# Fitting an antibody to a histidine kinase

How does an antibody grip a surface that is both greasy and acidic? This site on a gammaproteobacterial histidine kinase is mostly helical and mixes hydrophobic side chains, which prefer burial, with carboxylates, which need water or polar partners.

Target: MSEHQHIDHDALAELRDVMEDEFVILVNTFLQDADDRLEQLRAGAASEDAEEVRKMAHSFKGSCINIGAPELAERCRTAEQRGRYGDLSDIHDCISAIEAELGAVRQELAHFRDG

Starting antibody Fv: VH: DVQLQESGPSLVKPSQTLSLTCSVTGDSITGRAWSWIRKFPGNRLEYMGYVLRRGRTNYNPSLKSRISITRDTSKNQYYLDLNSVTTEDTATYYCANILHDYWGQGTLVTVSA VL: DIVLTQSPATLSVTPGNSVSLSCRASQSYTALYHWYQQKSHESPRLLIKYIKYSLSGIPSRFSGSGSGTDFTLSINSVETEDFGMYFCQQTVGFLPTFGGGTKLEIK

Modelled complex:
Amino acid sequence: MSEHQHIDHDALAELRDVMEDEFVILVNTFLQDADDRLEQLRAGAASEDAEEVRKMAHSFKGSCINIGAPELAERCRTAEQRGRYGDLSDIHDCISAIEAELGAVRQELAHFRDG
Amino acid sequence: DVQLQESGPSLVKPSQTLSLTCSVTGDSITGRAWSWIRKFPGNRLEYMGYVLRRGRTNYNPSLKSRISITRDTSKNQYYLDLNSVTTEDTATYYCANILHDYWGQGTLVTVSA
Amino acid sequence: DIVLTQSPATLSVTPGNSVSLSCRASQSYTALYHWYQQKSHESPRLLIKYIKYSLSGIPSRFSGSGSGTDFTLSINSVETEDFGMYFCQQTVGFLPTFGGGTKLEIK
Repeated sequence: MSEHQHIDHDALAELRDVMEDEFVILVNTFLQDADDRLEQLRAGAASEDAEEVRKMAHSFKGSCINIGAPELAERCRTAEQRGRYGDLSDIHDCISAIEAELGAVRQELAHFRDG
Repeated sequence: DVQLQESGPSLVKPSQTLSLTCSVTGDSITGRAWSWIRKFPGNRLEYMGYVLRRGRTNYNPSLKSRISITRDTSKNQYYLDLNSVTTEDTATYYCANILHDYWGQGTLVTVSA
Repeated sequence: DIVLTQSPATLSVTPGNSVSLSCRASQSYTALYHWYQQKSHESPRLLIKYIKYSLSGIPSRFSGSGSGTDFTLSINSVETEDFGMYFCQQTVGFLPTFGGGTKLEIK
């Protein structure tokens, strides 16, 4: 119930129409990129590299907007802000929130890709 | 095999509307999404916009107040209208499907007084 | 705004030599990247889809690579018919964006 809007169905339907047969490739590319970016966020946090956190979160946010995942994008924006201001004190909480929402987004994208 | 052909005037006066037609053969216009792209004299390409299978359009924000892309499914054609043109709209105009594996040959439109 | 920056703007090469053309995106979004060739008086021709996948009929001397914001088109042993313009394209936010192009010309 409370997790209904992990993906923007109208945006995904438009993207599917634009991409035609290639929509599956875009979804798979997003999911692979998301895993890589999540890992790089963790590495940046572990090394206390605020600029790396900012850069990875910024790019991840952009990808989430593009694929139609607004809550995931908002969680990426929060991590980006921490990197921008150089305050990583709660960054592992931010990353955990991103990971959780990515899990929900992955399930909904898989259904939309396969359906 | 899918073929696209642009047609329309080669010369348009400033402040007028530039109107072009893309005629599609070898496929139904309602089966794909279709786009307009232009190439300026300096070789810069600009994506102008597209029309989807259901008729929804999306336009380059830089053109949003001036551009309209429409279709006539009975003629298997789609159209570009660009209002209030200036000399900066002088370009070669291409129609293409949205995946860009089918292109028209392009038509040069000059905007001059 | 998505900006694709292609470099160099002009690349002069002797036939038989190899070259690399760069495309850099201003933002690293999930996107599909494609490469086009346009010879004088011709329409653009799609060469490479999805960073590295050549279309049928494209000579094997063309290859693509890259990740993140940096993408490369490589031409091994340039032939005289390869001279012309090369464009990268990114599809982001449902509206494709082209790079400014690289002119490949004979040295």

Numbering is sequential along each chain. Every structure and every effect on binding comes from computation, with nothing measured. Each mutant is compared with the baseline, the best design so far.

Initially, the heavy chain meets target E14, D17, V18 and E22, while the light chain reaches from target L15 and E22 to S63 and N66.

## Heavy I98F

Problem: What does an aromatic ring do in CDR-H3?

Solution: It ranks better and becomes the baseline. Isoleucine only grazes target V18, whereas phenylalanine packs against it, plausibly burying more hydrophobic surface.

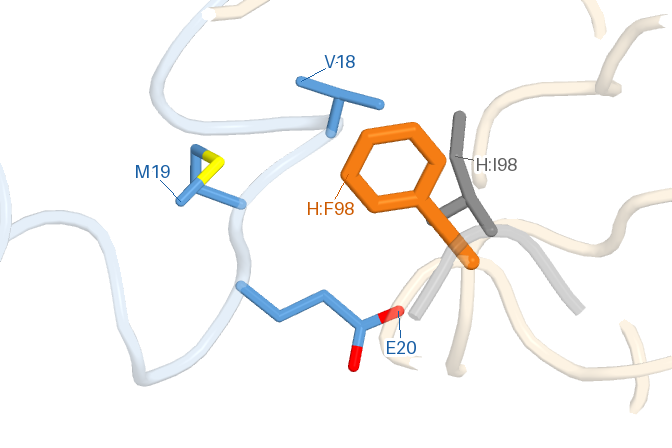
Heavy I98F with target V18, M19 and E20, showing the old side chain in gray, the new in orange and the target in blue. These views use one predicted model apiece and draw its polar contacts as dashes; some don't hold up in repeat predictions, and the text doesn't count them.

## Light V92T

Problem: What if a hydroxyl replaces a methyl in CDR-L3?

Solution: The change is expected to enhance affinity and is kept. Packing on target N66 loosens, while light S28 gains a backbone hydrogen bond to target S59. The local contacts leave the benefit unexplained.

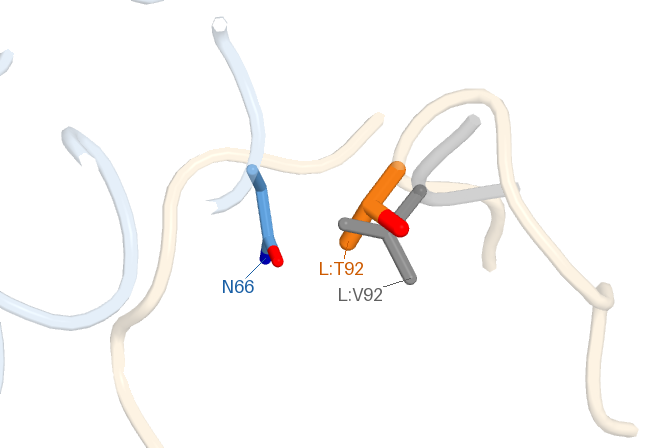
Light V92T with target N66.

## Heavy F98V + light G93Q

Problem: Can CDR-H3 shrink while CDR-L3 grows?

Solution: The mutant ranks far worse. Valine gives up the ring's packing on target V18, and glutamine brushes target N66 instead of the hydrophobic patch beside glycine. Either could be responsible.

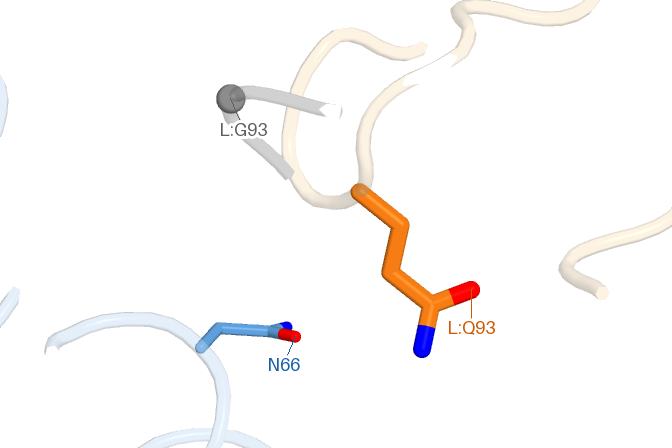
Light G93Q with target N66, the old binder laid onto the new pose.

## Heavy R54D + light T30E

Problem: How do acids fare in CDR-H2 and CDR-L1?

Solution: They are computed to be strongly unfavorable, and no reliable binding geometry emerges. In the baseline, light T30 hydrogen-bonds to target D33 and S63, and heavy R54 lies near target E14 and D17. Charge repulsion is plausible at either site.

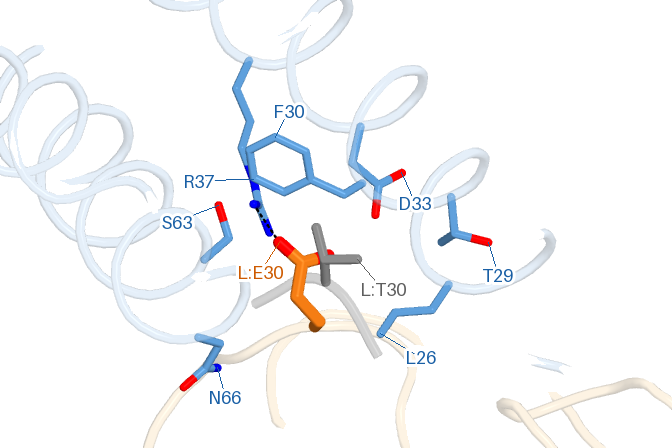
Light T30E with target T29, F30, D33, R37 and S63.

## Light P96M

Problem: What follows from replacing a CDR-L3 proline?

Solution: The mutant ranks better and takes over as baseline. Neither residue steadily touches the target, so the effect is presumably indirect. Elsewhere, heavy R56 gains packing on target E14, and heavy L99 on target M19.

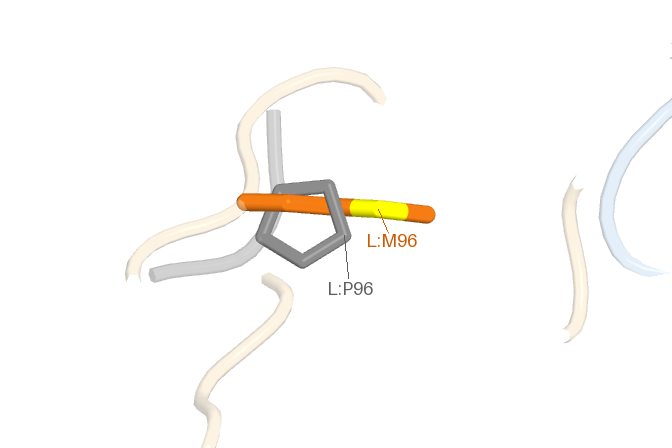
Light P96M, with no target residue near enough to draw.

## Heavy L52F + R56H + L99P + light T30W

Problem: What do new rings across both chains accomplish?

Solution: They are expected to reduce affinity sharply. Light W30 packs widely but loses threonine's hydrogen bonds to target D33 and R37. Heavy F52 leaves target V18, heavy H56 lacks the salt bridge to target E14, and heavy P99 disengages. Blame cannot be apportioned.

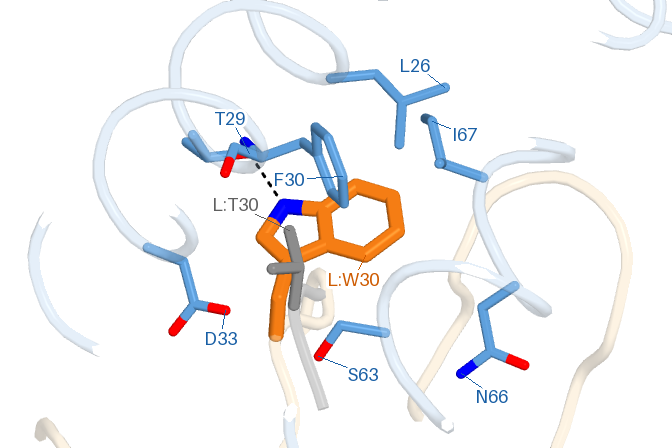
Light T30W with target L26, T29, F30, D33, S63 and N66.

## Light S28D + L32I + T92A + G93L

Problem: What about an acid and reshaped aliphatic surfaces in CDR-L1 and CDR-L3?

Solution: The combination ranks much worse. Light D28 forms a salt bridge with target R37, light I32 and A92 retain packing, and light L93 reaches target L12, F23 and I67. However, heavy L52 slips from target V18 to L15, suggesting a disturbed fit.

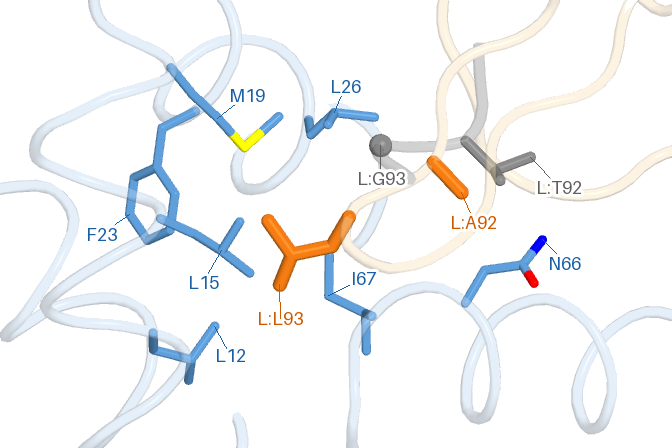
Light G93L + T92A with target L15, M19, F23, L26 and N66.

## Heavy L99N + light Y29V + T30S + T92Y

Problem: Can bulk be redistributed among CDR-H3, CDR-L1 and CDR-L3?

Solution: This is computed to be highly unfavorable, with no trustworthy placement of the antibody. The changes replace residues that contact target M19, H58, S63 and N66, so no single cause stands out.

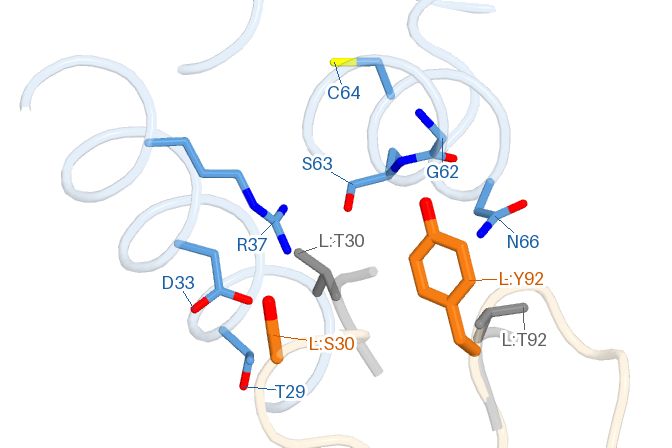
Light T30S + T92Y with target D33, S63 and N66, the mutant laid onto the earlier pose.

## Heavy L52V + light L32V

Problem: What happens when leucines in CDR-H2 and CDR-L1 are shortened?

Solution: A large reduction in affinity is expected. Heavy V52 still packs on target E14 and V18, but light V32 loses its hold on target I25 and L26, making it the likelier cause.

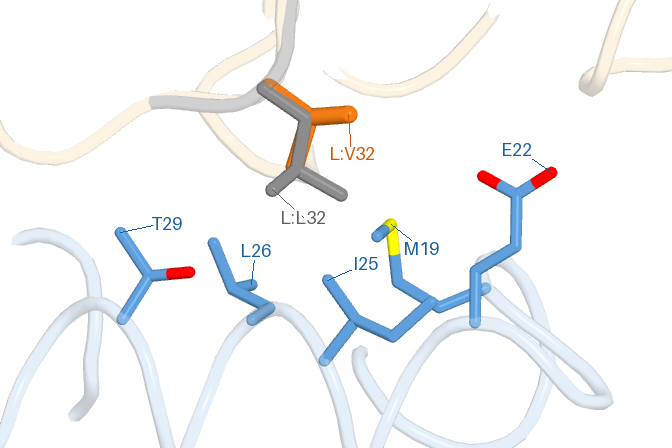
Light L32V with target M19, I25 and L26.

## Heavy R53L + light T92Y

Problem: How does a less charged CDR-H2 pair with a bulkier CDR-L3?

Solution: The pair ranks far worse. Leucine packs on target D17 and V18 but cannot reproduce arginine's salt bridge to D17. Tyrosine only skims target N66 and its neighbors, where threonine packs. Both may contribute.

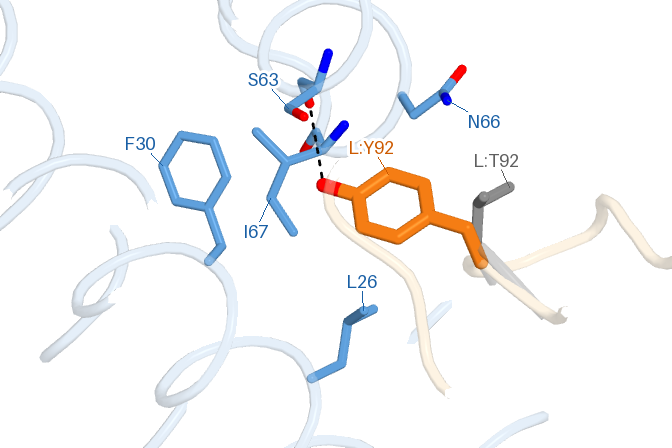
Light T92Y with target L26, F30, S63 and N66.

## Light Y29W

Problem: Does the choice of aromatic matter in CDR-L1?

Solution: The mutant ranks about the same, so tyrosine stays. Tryptophan preserves packing on target S59 and G62 but drops the hydrogen bond to target H58, suggesting that bond is dispensable.

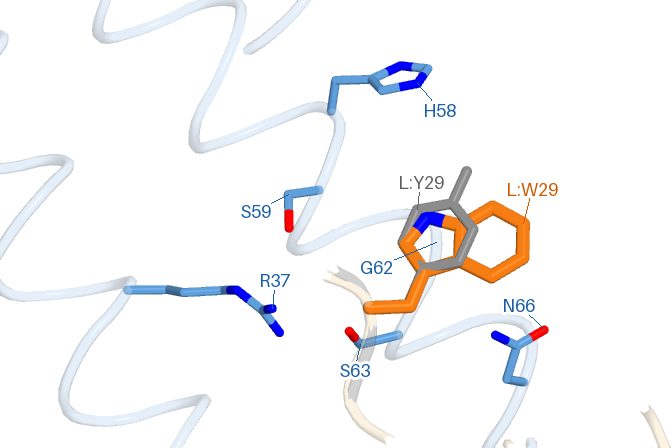
Light Y29W with target H58, S59 and G62.

## Heavy A33W + light K49L

Problem: What does added hydrophobicity do in CDR-H1 and the light framework?

Solution: It is computed to be very unfavorable. The antibody shifts, with tryptophan merely brushing target V18, where alanine packs. Leucine forfeits lysine's salt bridge to target E22. Crowding and lost charge pairing are both plausible.

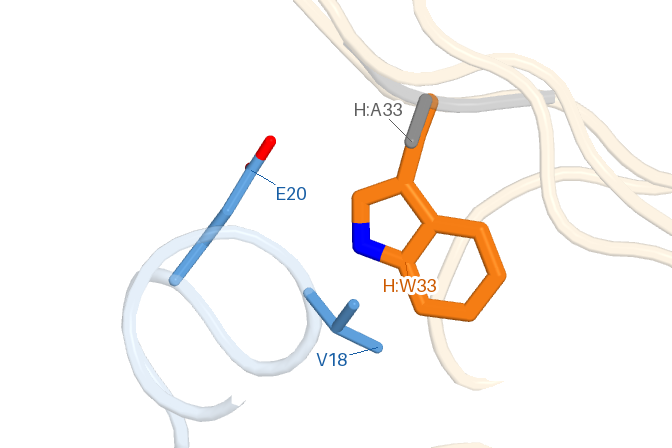
Heavy A33W with target V18 and E20, the old binder laid onto the new pose.

## Light G93W

Problem: What does the largest side chain do in place of CDR-L3's glycine?

Solution: It is expected to reduce affinity greatly. Tryptophan packs extensively on target L12, L15, M19, F23 and L26, yet heavy L52 again slides off target V18. Glycine's smallness or backbone freedom may let both chains seat properly.

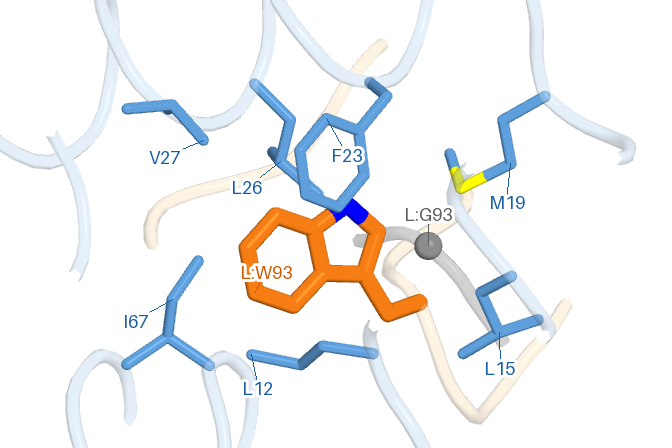
Light G93W with target L12, L15, M19, F23 and L26.

## Light L32T

Problem: Can a small polar residue replace CDR-L1's leucine?

Solution: The change ranks far worse. Packing on target I25 and L26 disappears. As with valine, the side chain seems too short to cover these hydrophobic residues.

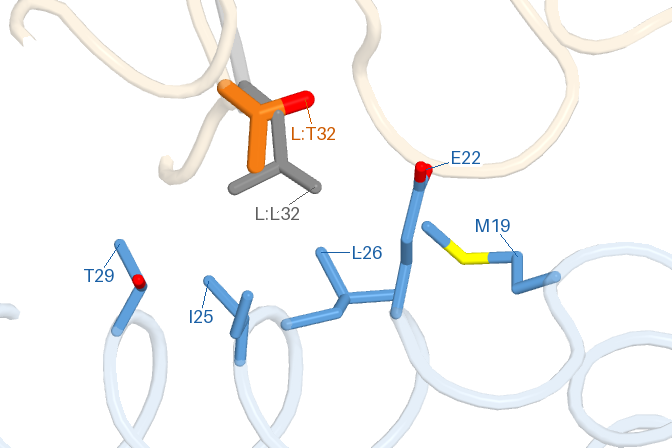
Light L32T with target I25 and L26.

## Heavy F98M + light Y53K

Problem: What if aromatics in CDR-H3 and CDR-L2 become flexible chains?

Solution: The pair is computed to be favorable and becomes the baseline. Methionine only grazes target V18, and light position 53 has no stable contact before or after. Elsewhere, heavy R54 gains a salt bridge to target D17 and heavy Y50 packs on V18, so the benefit may be indirect.

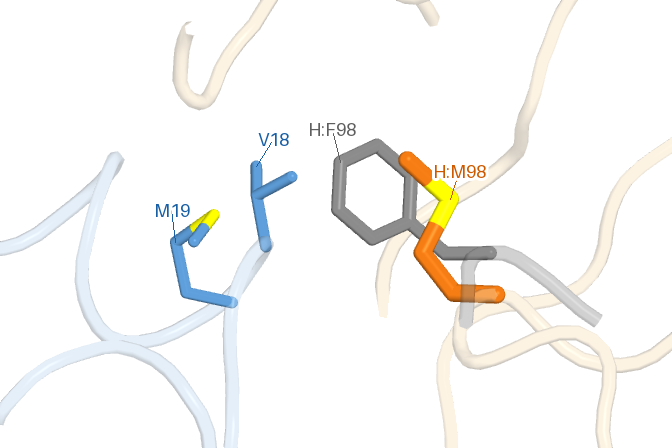
Heavy F98M with target V18 and M19.

## Heavy L52H + M98F + L99N + light K52S

Problem: How does restoring the CDR-H3 ring combine with polar changes in CDR-H2, CDR-H3 and CDR-L2?

Solution: The set is expected to enhance affinity and is carried forward. Heavy F98 packs on target V18 and M19. Heavy N99 keeps leucine's contact with target E22 and hydrogen-bonds to the M19 backbone, while heavy H52 covers target E14 as well as V18. Light position 52 stays clear of the target. The credit belongs to the group.

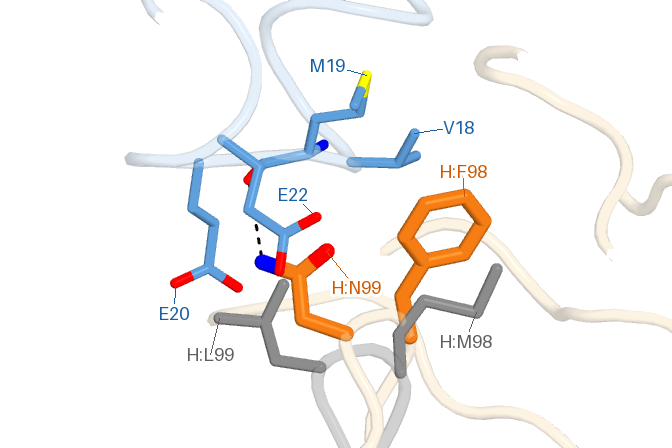
Heavy L99N + M98F with target V18, M19, E20 and E22.

## Heavy R54D

Problem: What does this CDR-H2 charge reversal do alone?

Solution: It is computed to be roughly neutral, so arginine stays. The salt bridge to target D17 vanishes at little apparent cost. This points to light T30E in the earlier acidic pair, although the baseline has since changed.

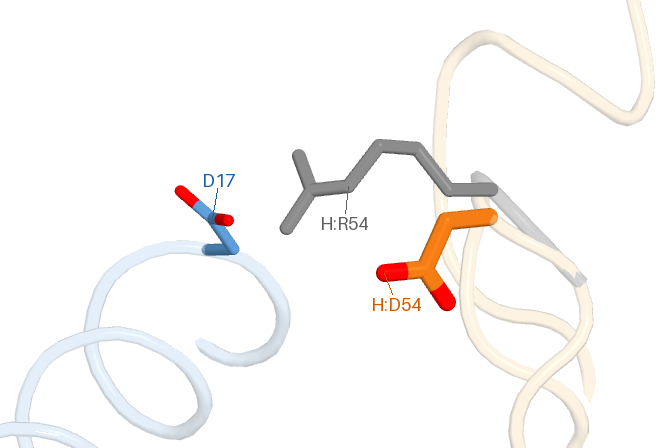
Heavy R54D with target D17.

## Heavy A33N + R54K + light Y50I + G93S

Problem: How do modest changes across CDR-H1, CDR-H2, CDR-L2 and CDR-L3 add up?

Solution: The mutant ranks much worse. Heavy N33 and light I50 retain their packing, heavy K54 loses target D17, and light S93 hydrogen-bonds to the target N66 backbone. Heavy F98 and N99 lose their packing and hydrogen bond, respectively, to target M19. Replacing glycine is again suspect, though not isolated here.

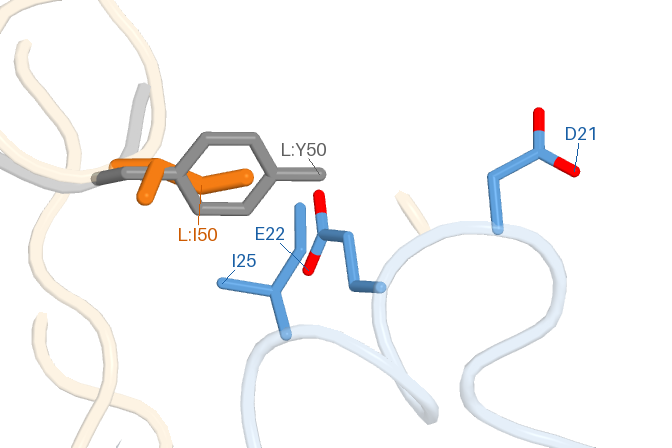
Light Y50I with target D21, E22 and I25.

## The resulting design

The best design carries heavy L52H + I98F + L99N and light K52S + Y53K + V92T + P96M. It ranks far better than the start, and its interface is predicted with confidence.

Final sequence: VH: DVQLQESGPSLVKPSQTLSLTCSVTGDSITGRAWSWIRKFPGNRLEYMGYVHRRGRTNYNPSLKSRISITRDTSKNQYYLDLNSVTTEDTATYYCANFNHDYWGQGTLVTVSA VL: DIVLTQSPATLSVTPGNSVSLSCRASQSYTALYHWYQQKSHESPRLLIKYISKSLSGIPSRFSGSGSGTDFTLSINSVETEDFGMYFCQQTTGFLMTFGGGTKLEIK

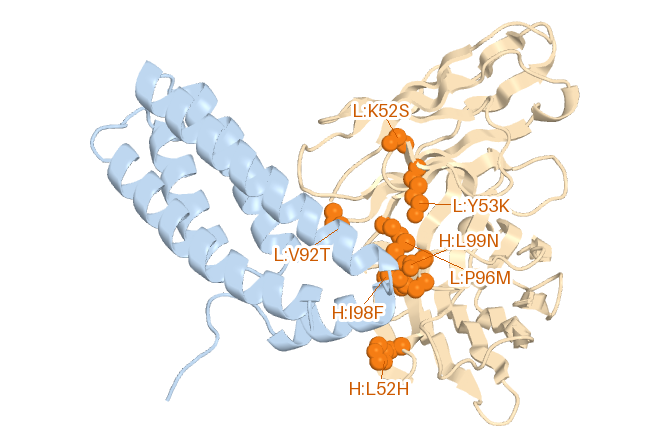
The final complex, with the target pale blue, the antibody pale orange and side chains that differ from the start as orange spheres.

## What this target wants

The predictions favor hydrophobic cover with the right reach: heavy F98 over target V18 and M19, and light L32 over target I25 and L26. Around that core, they favor polar partners: heavy R53 for target D17, heavy R56 for E14, light K49 for E22, heavy N99 for the M19 backbone, and light T30 for D33 and S63. Light position 29 accepts either tyrosine or tryptophan, and heavy position 54 tolerates charge reversal.

They disfavor shortening light L32 and, less certainly, placing an acid at light 30 or bulk at light 92 or heavy 33. Light 93 is best left as glycine: every mutant replacing it ranks far worse, even when the new side chain packs extensively.